Researcher: The target is a bacterial glyoxalase: MTEKKRPSKSHVAFEAKNKKQVDAWYKAALKAGAKDNGGPGYRTEYWPGYYAAFVYDPDGHNIEVVWWDYSKVAKKRK

The starting binder is a nanobody, numbered sequentially along its chain: QVQLAESGGGLVQPGGSLRLSCSASGGSFIILYMGWYRQAPGKQRELVASIFGYGVTITNYADSVKGRFTISRDNVEKRVYLEMNNLKPEDTAVYYCNADDANGEYWGQGTQVTVSS

Co-folded model of the target and the binder:
């Protein structure tokens, strides 16, 4: 995970219950003055159903919310 | 639907203090953002202070109130407070509570703050 903030290299992530919460969290965080670090979207390079958004808080910490969309994971292989 | 109710407005002398309260009721989602806006006659509504909290807490203040106003919230009771100190005549306005949850944005009806001798 590439950090673009200063002065520290901290990264905090927490789980959302659904896609709508990720979208709403990102919008509310920006409204409150956080800096954009990656809008809501799938990050399939991490995991097929990894839906996340990222902001920098006022201290420059990378804050992430993620929803694990299990509908994107093929369970029929077995 | 979320319902917002403001209280604590009133008439105060310059240099005085007031504490505004806003309570949120209804709704089934976590309140992500709560804030105070104000509108004086003939002016546009402006942000006074806001607080965001889910995973992290972010507060923001208008430059004109920094050091004099403090926003805080009680997540259990779904309340937000605005502590207003060293009040000035230019702080006179209707103060509105604003909140966002996953479903949308909500506004209170406003409470009048008047700073006059």
């Amino acid at each position: 995970m590439t950090e673009k903030k200063r002065p520290s290299k901290s990264h905090v992530a927490f789980e959302a219950k659904n896609k709508k919460q990720v979208d709403a969290w990102y919008k509310a965080a920006l409204k409150a003055g956080a800096k954009d670090n990656g809008g809501p979207g799938y990050r399939t390079e991490y995991w097929p159903g990894y839906y996340a958004a990222f902001v920098y808080d006022p201290d420059g910490h990378n804050i992430e919310v993620v929803w694990w969309d299990y509908s994107k994971v093929a369970k029929k292989r077995k | 639907q979320v319902q917002l109710a403001e209280s604590g407005g009133g008439l105060v002398q310059p240099g005085g203090s007031l504490r505004l309260s806003c309570s949120a009721s209804g709704g089934s989602f976590i309140i992500l953002y709560m804030g105070w806006y104000r509108q004086a006659p003939g002016k546009q509504r402006e942000l006074v202070a806001s607080i965001f909290g889910y995973g992290v807490t972010i507060t923001n203040y208008a430059d004109s109130v920094k050091g004099r106003f403090t926003i805080s919230r009680d997540n259990v009771e779904k309340r937000v407070y605005l502590e207003m100190n060293n009040l000035k005549p230019e702080d006179t306005a209707v103060y509105y509570c604003n909140a966002d949850d996953a479903n949308g944005e909500y506004w209170g009806q406003g409470t009048q703050v008047t700073v006059s001798s």

Every structure and binding outcome here comes from computation, with nothing measured.

The first mutant swaps the binder's leucine 32 to glutamate and asparagine 98 to serine. Leu32 in CDR1 rests against the target's Ala24, Trp25 and Ala28, and Asn98 in CDR3 hydrogen-bonds to its Lys31. Would binding get stronger?

Modeller: No, it is predicted to weaken, with no dependable placement on the target. A charge probably suits that nonpolar helix face poorly, and serine may be too short to reach Lys31. The starting sequence remains the working design.

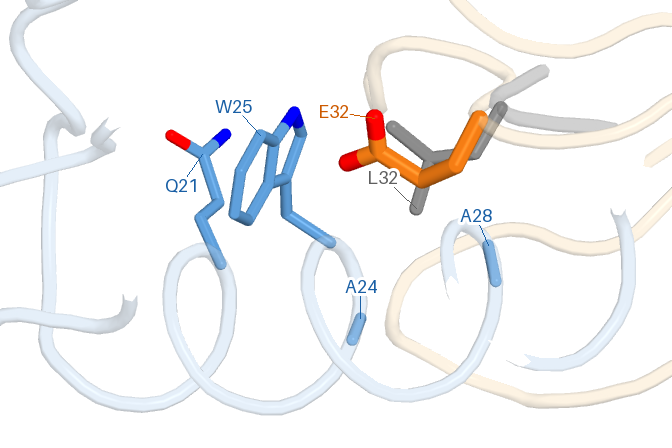
Leucine 32 to glutamate near the target's Ala24, Trp25 and Ala28, with the old side chain gray, the new one orange and target residues blue. Dashes in these pictures mark polar contacts in a single prediction; some don't hold up in repeat predictions, and the text doesn't count them.

Researcher: What do leucine 32 to phenylalanine and tyrosine 33 to glutamate do to binding? Tyr33, also in CDR1, lies against the target's Lys31 and Ala32.

Modeller: They weaken predicted binding sharply, leaving the arrangement uncertain. Glutamate could pair with lysine, but it gives up the ring's broad packing surface, which may matter more.

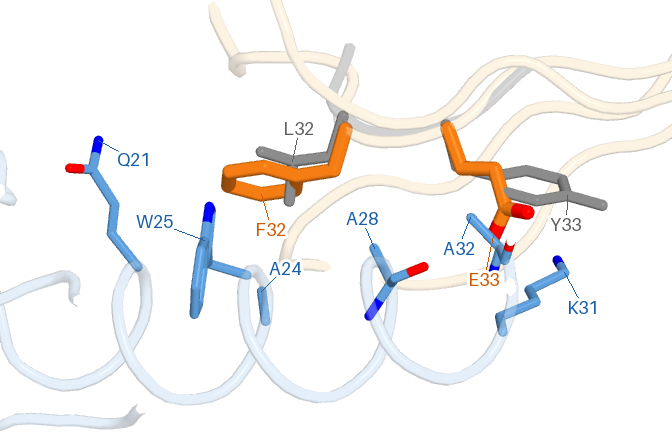
Leucine 32 to phenylalanine and tyrosine 33 to glutamate, overlaid on the earlier pose beside target Ala24, Trp25, Lys31 and Ala32.

Researcher: Is binding lost with serine 50 to threonine and isoleucine 58 to valine, both in CDR2? Ser50 grazes the target's Ala32, while Ile58 packs against Ala32, Asp57 and Pro58.

Modeller: Yes, modelled binding declines steeply, and no reliable complex emerges. The swaps look conservative, but valine may fall short of its partners, or threonine's extra methyl may crowd the site.

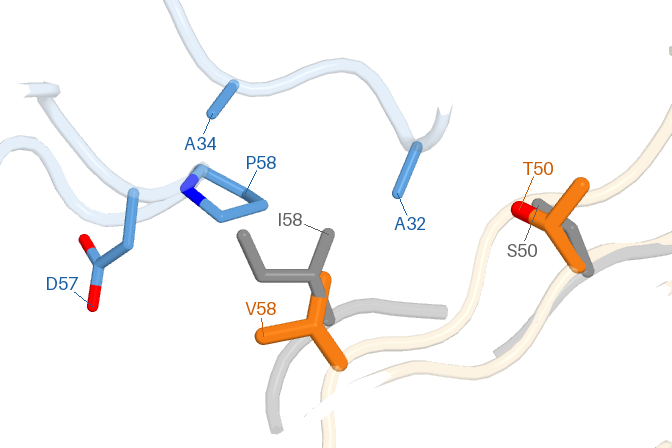
Isoleucine 58 to valine and serine 50 to threonine, overlaid on the earlier pose near target Ala32, Asp57 and Pro58.

Researcher: Can tyrosine 54 to arginine with aspartate 101 to serine be considered beneficial? Tyr54 in CDR2 hydrogen-bonds to the backbone of the target's Glu15, packs against Trp25 and hydrogen-bonds to that tryptophan through its own backbone. Asp101 only brushes the target's Ala24.

Modeller: No, the pair is predicted to be highly detrimental, with no trustworthy pose. I suspect position 54, since flexible arginine cannot easily copy a rigid ring that positions a hydroxyl.

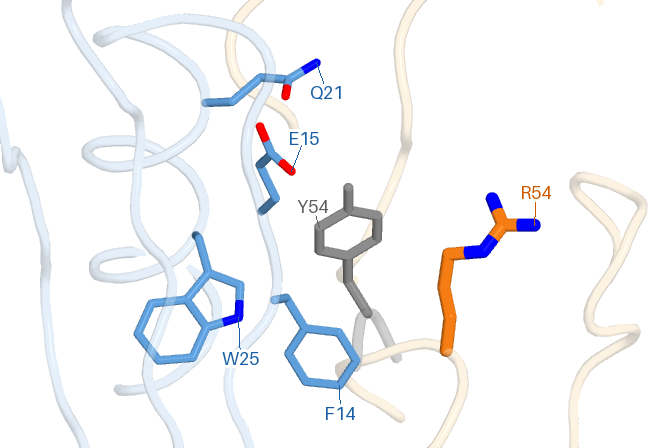
Tyrosine 54 to arginine beside target Phe14, Glu15 and Trp25.

Researcher: Should phenylalanine 52 to valine with glutamate 105 to leucine keep, gain or lose binding? Phe52 in CDR2 covers the target's Trp25, Ala28, Ala29 and Ala32, and Glu105 in CDR3 forms a salt bridge with its Lys31.

Modeller: It is expected to lose a great deal, and its position is unresolved. Valine may underfill the hydrophobic patch, while leucine cannot form the salt bridge. Either could be responsible.

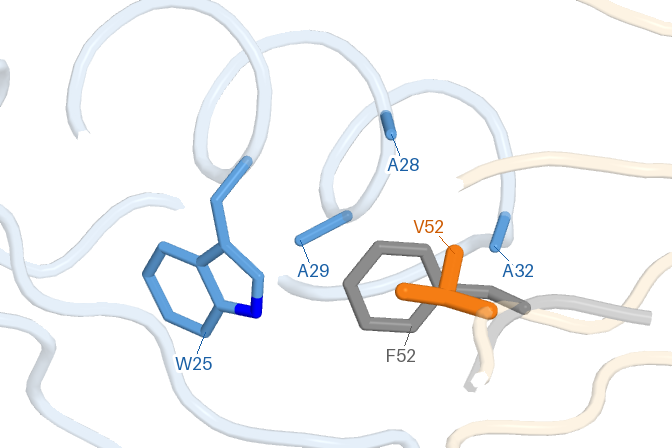
Phenylalanine 52 to valine against target Trp25, Ala28, Ala29 and Ala32.

Researcher: If the binder carried phenylalanine 52 to tyrosine and tyrosine 54 to leucine, would binding strengthen? Both original rings touch the target's Trp25.

Modeller: No, the prediction is much weaker binding, without a credible pose. Leu54 has no hydroxyl to offer the target's Glu15 backbone, and Tyr52 may push one into a mostly nonpolar spot.

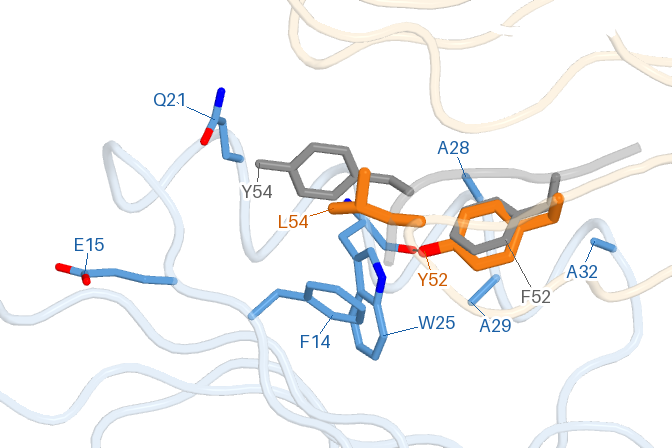
Phenylalanine 52 to tyrosine and tyrosine 54 to leucine near target Glu15, Trp25 and Ala29.

Researcher: What happens with tyrosine 33 to isoleucine and phenylalanine 52 to tyrosine? The original rings share the target's Ala32.

Modeller: Computed binding weakens greatly, and the nanobody cannot be placed with confidence. Besides the added hydroxyl at 52, branched isoleucine may cover the target's Lys31 less well than a flat ring.

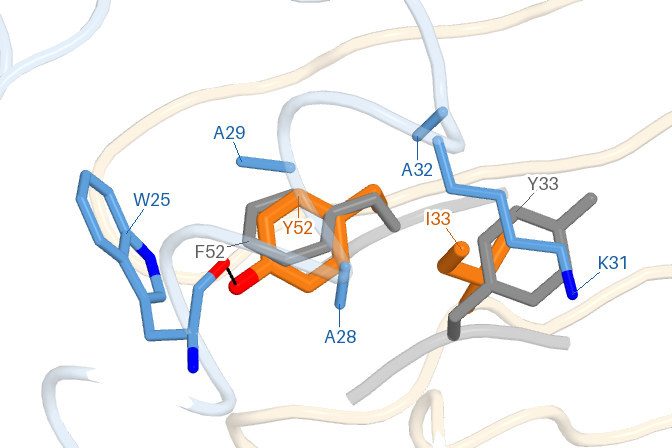
Phenylalanine 52 to tyrosine and tyrosine 33 to isoleucine beside target Trp25, Lys31 and Ala32.

Researcher: Is binding lost with phenylalanine 52 to leucine and alanine 102 to valine? Phe52 spans the target helix from Trp25 to Ala32, and Ala102 in CDR3 just skims the target's Lys20 and Ala24.

Modeller: No, a gain is predicted, and this becomes the working design. Val102 packs against the target's Lys20, Gln21 and Ala24, while Leu52 keeps Ala28 and Ala29. Elsewhere, the binder's Val56 picks up target Phe14, and its Leu32 leaves target Trp25. Valine plausibly fills spare room and leucine may let CDR2 settle differently, but neither swap can be credited alone.

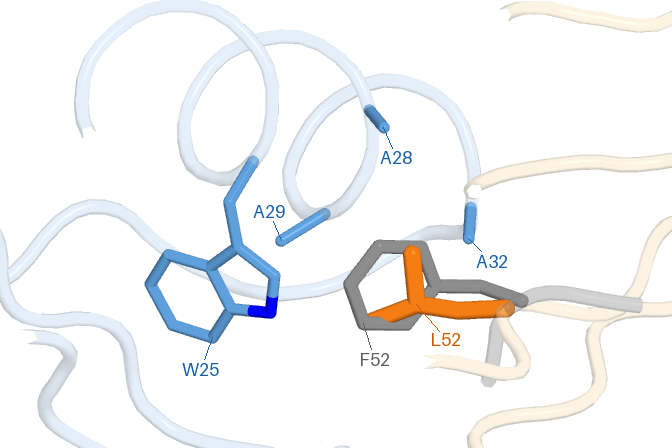
Phenylalanine 52 to leucine beside target Trp25, Ala28, Ala29 and Ala32.

Researcher: Are leucine 52 to tyrosine and glycine 55 to lysine beneficial? Leu52 sits on the target's Ala28 and Ala29, and Gly55 makes glancing contact with its Phe14.

Modeller: No, they are severely detrimental in the prediction, which finds no convincing pose. Tyrosine may be too long here, and lysine adds bulk where the loop may need glycine's flexibility.

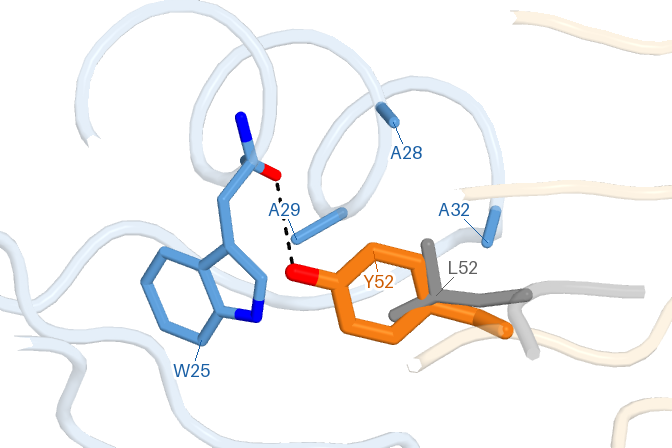
Leucine 52 to tyrosine near target Trp25, Ala28, Ala29 and Ala32.

Researcher: Is leucine 52 to tyrosine with aspartate 100 to glutamate expected to keep, gain or lose binding? Leu52 has those same alanine contacts, and Asp100 in CDR3 nestles against the target's Lys31 in a salt bridge.

Modeller: It is likely to lose heavily, with the complex poorly defined. Glutamate preserves the charge, though its length could disturb the pairing. Tyr52 is the recurring suspect, so this says little about position 100.

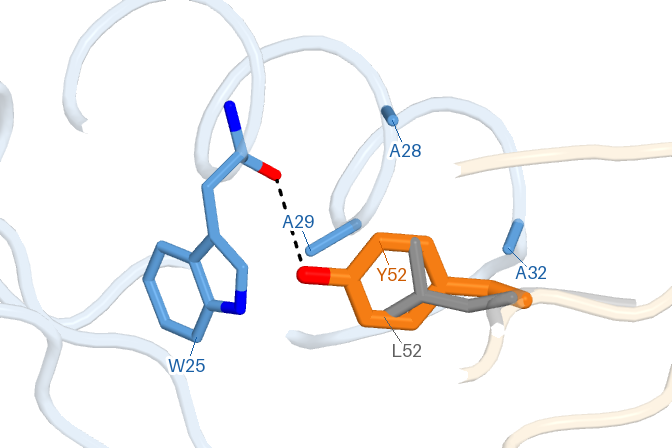
Leucine 52 to tyrosine with target Trp25, Ala28, Ala29 and Ala32.

Researcher: Would leucine 32 to arginine and tyrosine 33 to lysine strengthen binding? Leu32 now rests on the target's Ala24, and Tyr33 on its Lys31 and Ala32.

Modeller: No, predicted binding falls far, and no clear docking remains. Positive charges probably make poor neighbours for a helix offering alanines and its own lysines.

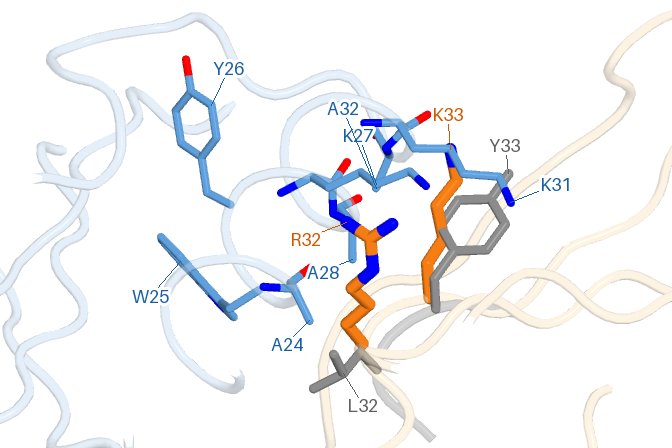
Leucine 32 to arginine and tyrosine 33 to lysine, overlaid on the earlier pose near target Ala24, Lys27, Ala28 and Lys31.

Researcher: What do serine 50 to glutamine and glutamate 105 to glutamine do? Ser50 lightly touches the target's Lys31 and Ala32, and Glu105 pairs with that lysine's charge.

Modeller: They weaken modelled binding drastically, leaving the pose in doubt. Gln105 keeps the shape but drops the charge, while Gln50 may be too bulky. Both positions have changed in earlier mutants that fared badly, so the blame is unclear.

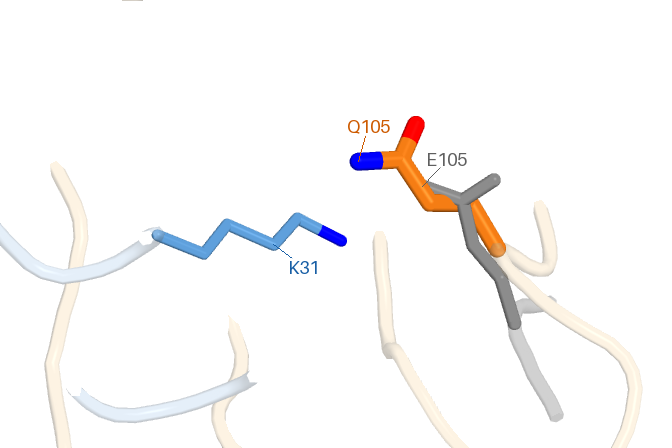
Glutamate 105 to glutamine, overlaid on the earlier pose beside target Lys31.

Researcher: Is binding lost with valine 56 to proline and valine 102 to threonine? Val56 contacts the target's strand residues Phe14 and Ile63, and Val102 its Lys20, Gln21 and Ala24.

Modeller: Yes, it is predicted to decline. Pro56 retains the same partners, while Thr102 keeps Gln21 and Ala24 but loses Lys20. Replacing a methyl with a hydroxyl may loosen that packing, though proline could also strain CDR2.

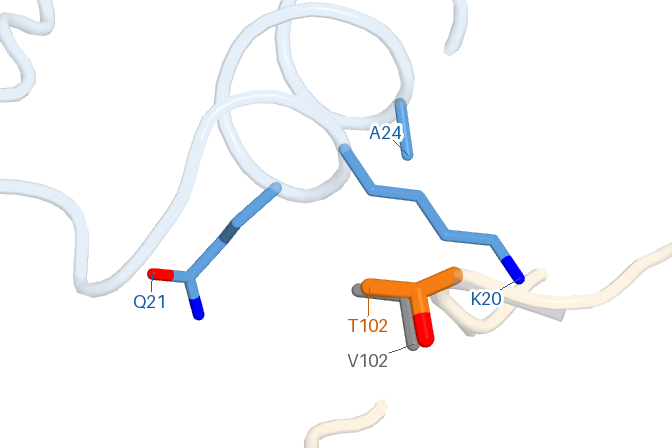
Valine 102 to threonine beside target Lys20, Gln21 and Ala24.

Researcher: Can phenylalanine 29 to aspartate in CDR1 and glycine 53 to threonine in CDR2 be regarded as beneficial? Neither original residue touches the target consistently.

Modeller: Yes, the pair is predicted to be beneficial, and it joins the working design. The new residues make no lasting target contact either, but the binder's Leu52 now reaches target Trp25. An effect on loop shape is plausible, although the contacts do not establish the cause.

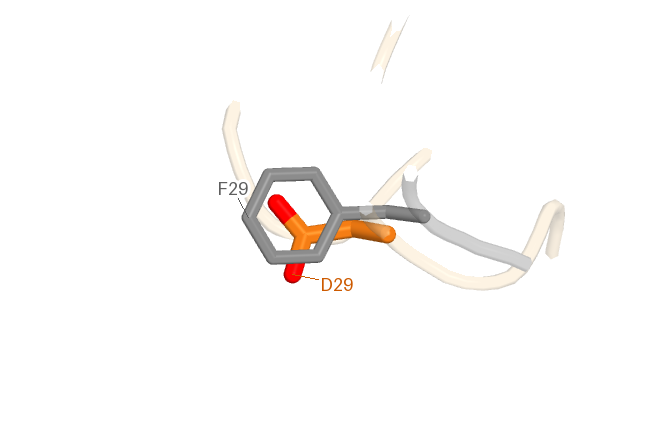
Phenylalanine 29 to aspartate, with no target residue close enough to draw.

Researcher: Should serine 28 to threonine with isoleucine 30 to proline keep, gain or lose binding? In CDR1, Ser28 has no persistent target contact, and Ile30 grazes the target's Gln21.

Modeller: It is expected to keep about the same binding, so the working design stands. Thr28 stays clear and Pro30 still grazes Gln21, suggesting these edge positions are tolerant. The binder's Tyr54 loses its hydrogen bond to target Glu15, with no evident cost overall.

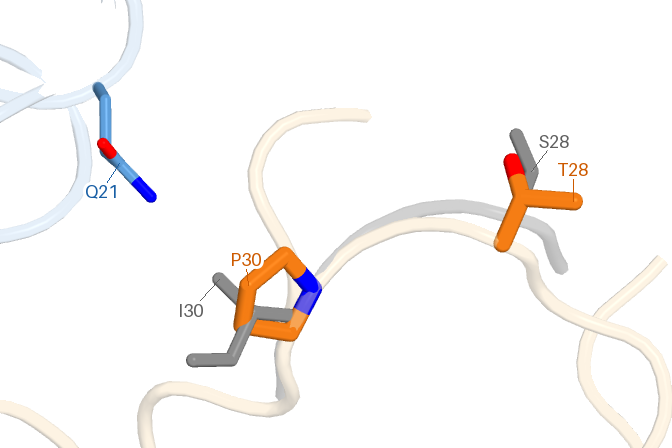
Isoleucine 30 to proline and serine 28 to threonine near target Gln21.

Researcher: With leucine 52 to tyrosine and threonine 59 to serine, would binding get stronger? Leu52 now lies against the target's Trp25, Ala28 and Ala29, while Thr59 brushes its Ala32.

Modeller: No, it is predicted to weaken greatly. Tyr52 adds packing against target Ala32 and a hydrogen bond to Trp25, the binder's Leu32 gains target Ala28, and Ser59 loses touch. However, the binder's Tyr54 gives up its hydrogen bonds to target Glu15 and Trp25. Tyr52 may be displacing its neighbour, so extra contacts need not mean a better fit.

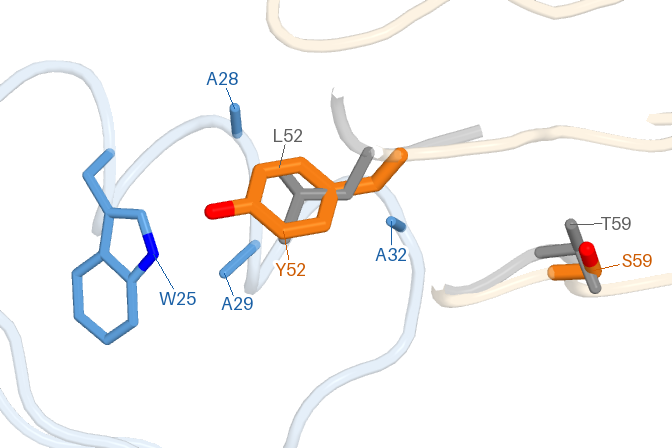
Leucine 52 to tyrosine and threonine 59 to serine near target Trp25, Ala28, Ala29 and Ala32.

Researcher: What do valine 56 to tyrosine and asparagine 103 to aspartate do? Val56 leans on the target's Phe14 and Ile63, and Asn103 hydrogen-bonds to its Lys20.

Modeller: Nothing notable; computed binding holds steady, and the swaps are not kept. Tyr56 retains those partners, packs against target Asp57 and hydrogen-bonds to Asp57 and His61, while Asp103 forms a salt bridge with Lys20. The cost of taking polar groups out of water may offset the new bonds.

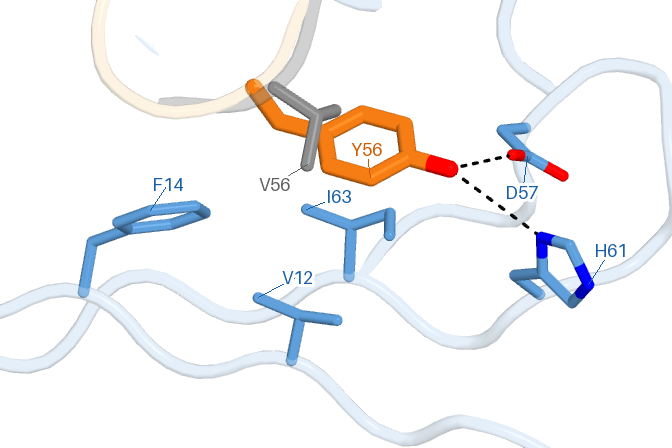
Valine 56 to tyrosine among target Phe14, Asp57, His61 and Ile63.

Researcher: Is binding lost with leucine 32 to phenylalanine and threonine 59 to asparagine? Leu32 meets the target's Ala24, and Thr59 skims its Ala32.

Modeller: Yes, modelled binding declines. Phe32 spreads over target Gln21, Ala24 and Trp25, Asn59 brushes Ala32 and Pro58, and the binder's Asn60 gains packing against Ala32. But target Trp25 loses its contact with Leu52 and its hydrogen bond to the Tyr54 backbone. The larger ring may be nudging CDR2 aside.

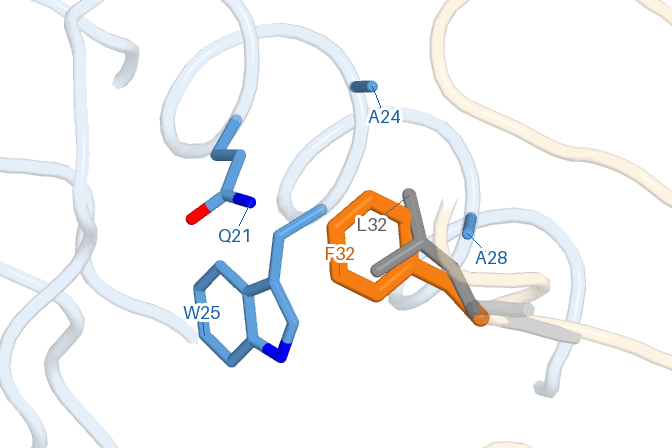
Leucine 32 to phenylalanine beside target Gln21, Ala24, Trp25 and Ala28.

Researcher: Are tyrosine 33 to proline and aspartate 100 to threonine beneficial? Both original residues press against the target's Lys31, Asp100 with a salt bridge, and Tyr33 also covers Ala32.

Modeller: No, they are predicted to be very detrimental, with no settled pose. Removing both the ring and the charge probably leaves that lysine poorly held, and proline may distort CDR1.

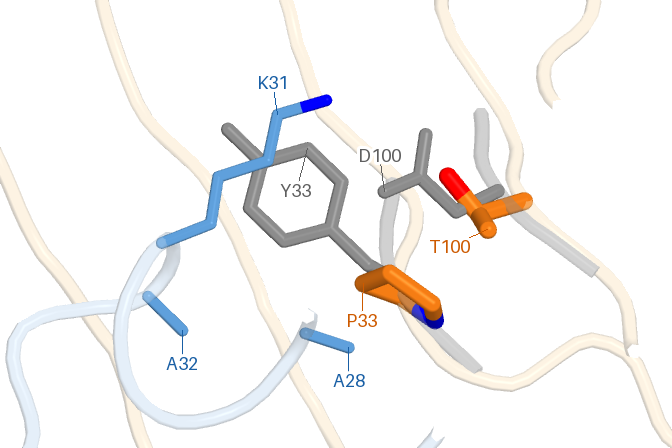
Tyrosine 33 to proline and aspartate 100 to threonine near target Ala28, Lys31 and Ala32.

Researcher: Which design comes out best overall?

Modeller: The one combining phenylalanine 52 to leucine, alanine 102 to valine, phenylalanine 29 to aspartate and glycine 53 to threonine. It is predicted to bind far better than the start, with moderate confidence in its interface.

Its sequence is: QVQLAESGGGLVQPGGSLRLSCSASGGSDIILYMGWYRQAPGKQRELVASILTYGVTITNYADSVKGRFTISRDNVEKRVYLEMNNLKPEDTAVYYCNADDVNGEYWGQGTQVTVSS

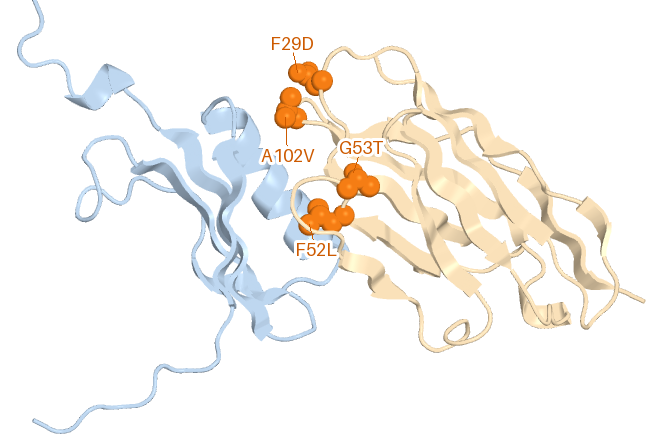
The final complex, with the target pale blue, the binder pale orange and side chains that differ from the start as orange spheres.

Researcher: What does this target want from a binder?

Modeller: The predictions favor closely fitted nonpolar side chains along its alanine-rich helix: the binder's Leu32 on Ala24, Leu52 on Trp25, Ala28 and Ala29, and Val102 on Gln21 and Ala24. Ile58 covers the target's Ala32, Asp57 and Pro58, while position 56 accepts valine or, apparently, tyrosine against Phe14 and Ile63.

They also favor keeping the binder's Tyr54 against target Glu15 and Trp25, and surrounding target Lys31 with Tyr33's ring, Asn98's hydrogen bond and the negative charges of Asp100 and Glu105. At binder position 103, asparagine or aspartate can engage target Lys20.

They disfavor tyrosine or valine at binder position 52, a charge or larger ring at 32, enlarging Ser50, shortening Ile58, replacing Tyr33 or Tyr54, and removing the acids around target Lys31. Because every mutant pairs two swaps, these preferences remain inferences, best supported where a pattern recurs, as with tyrosine at 52.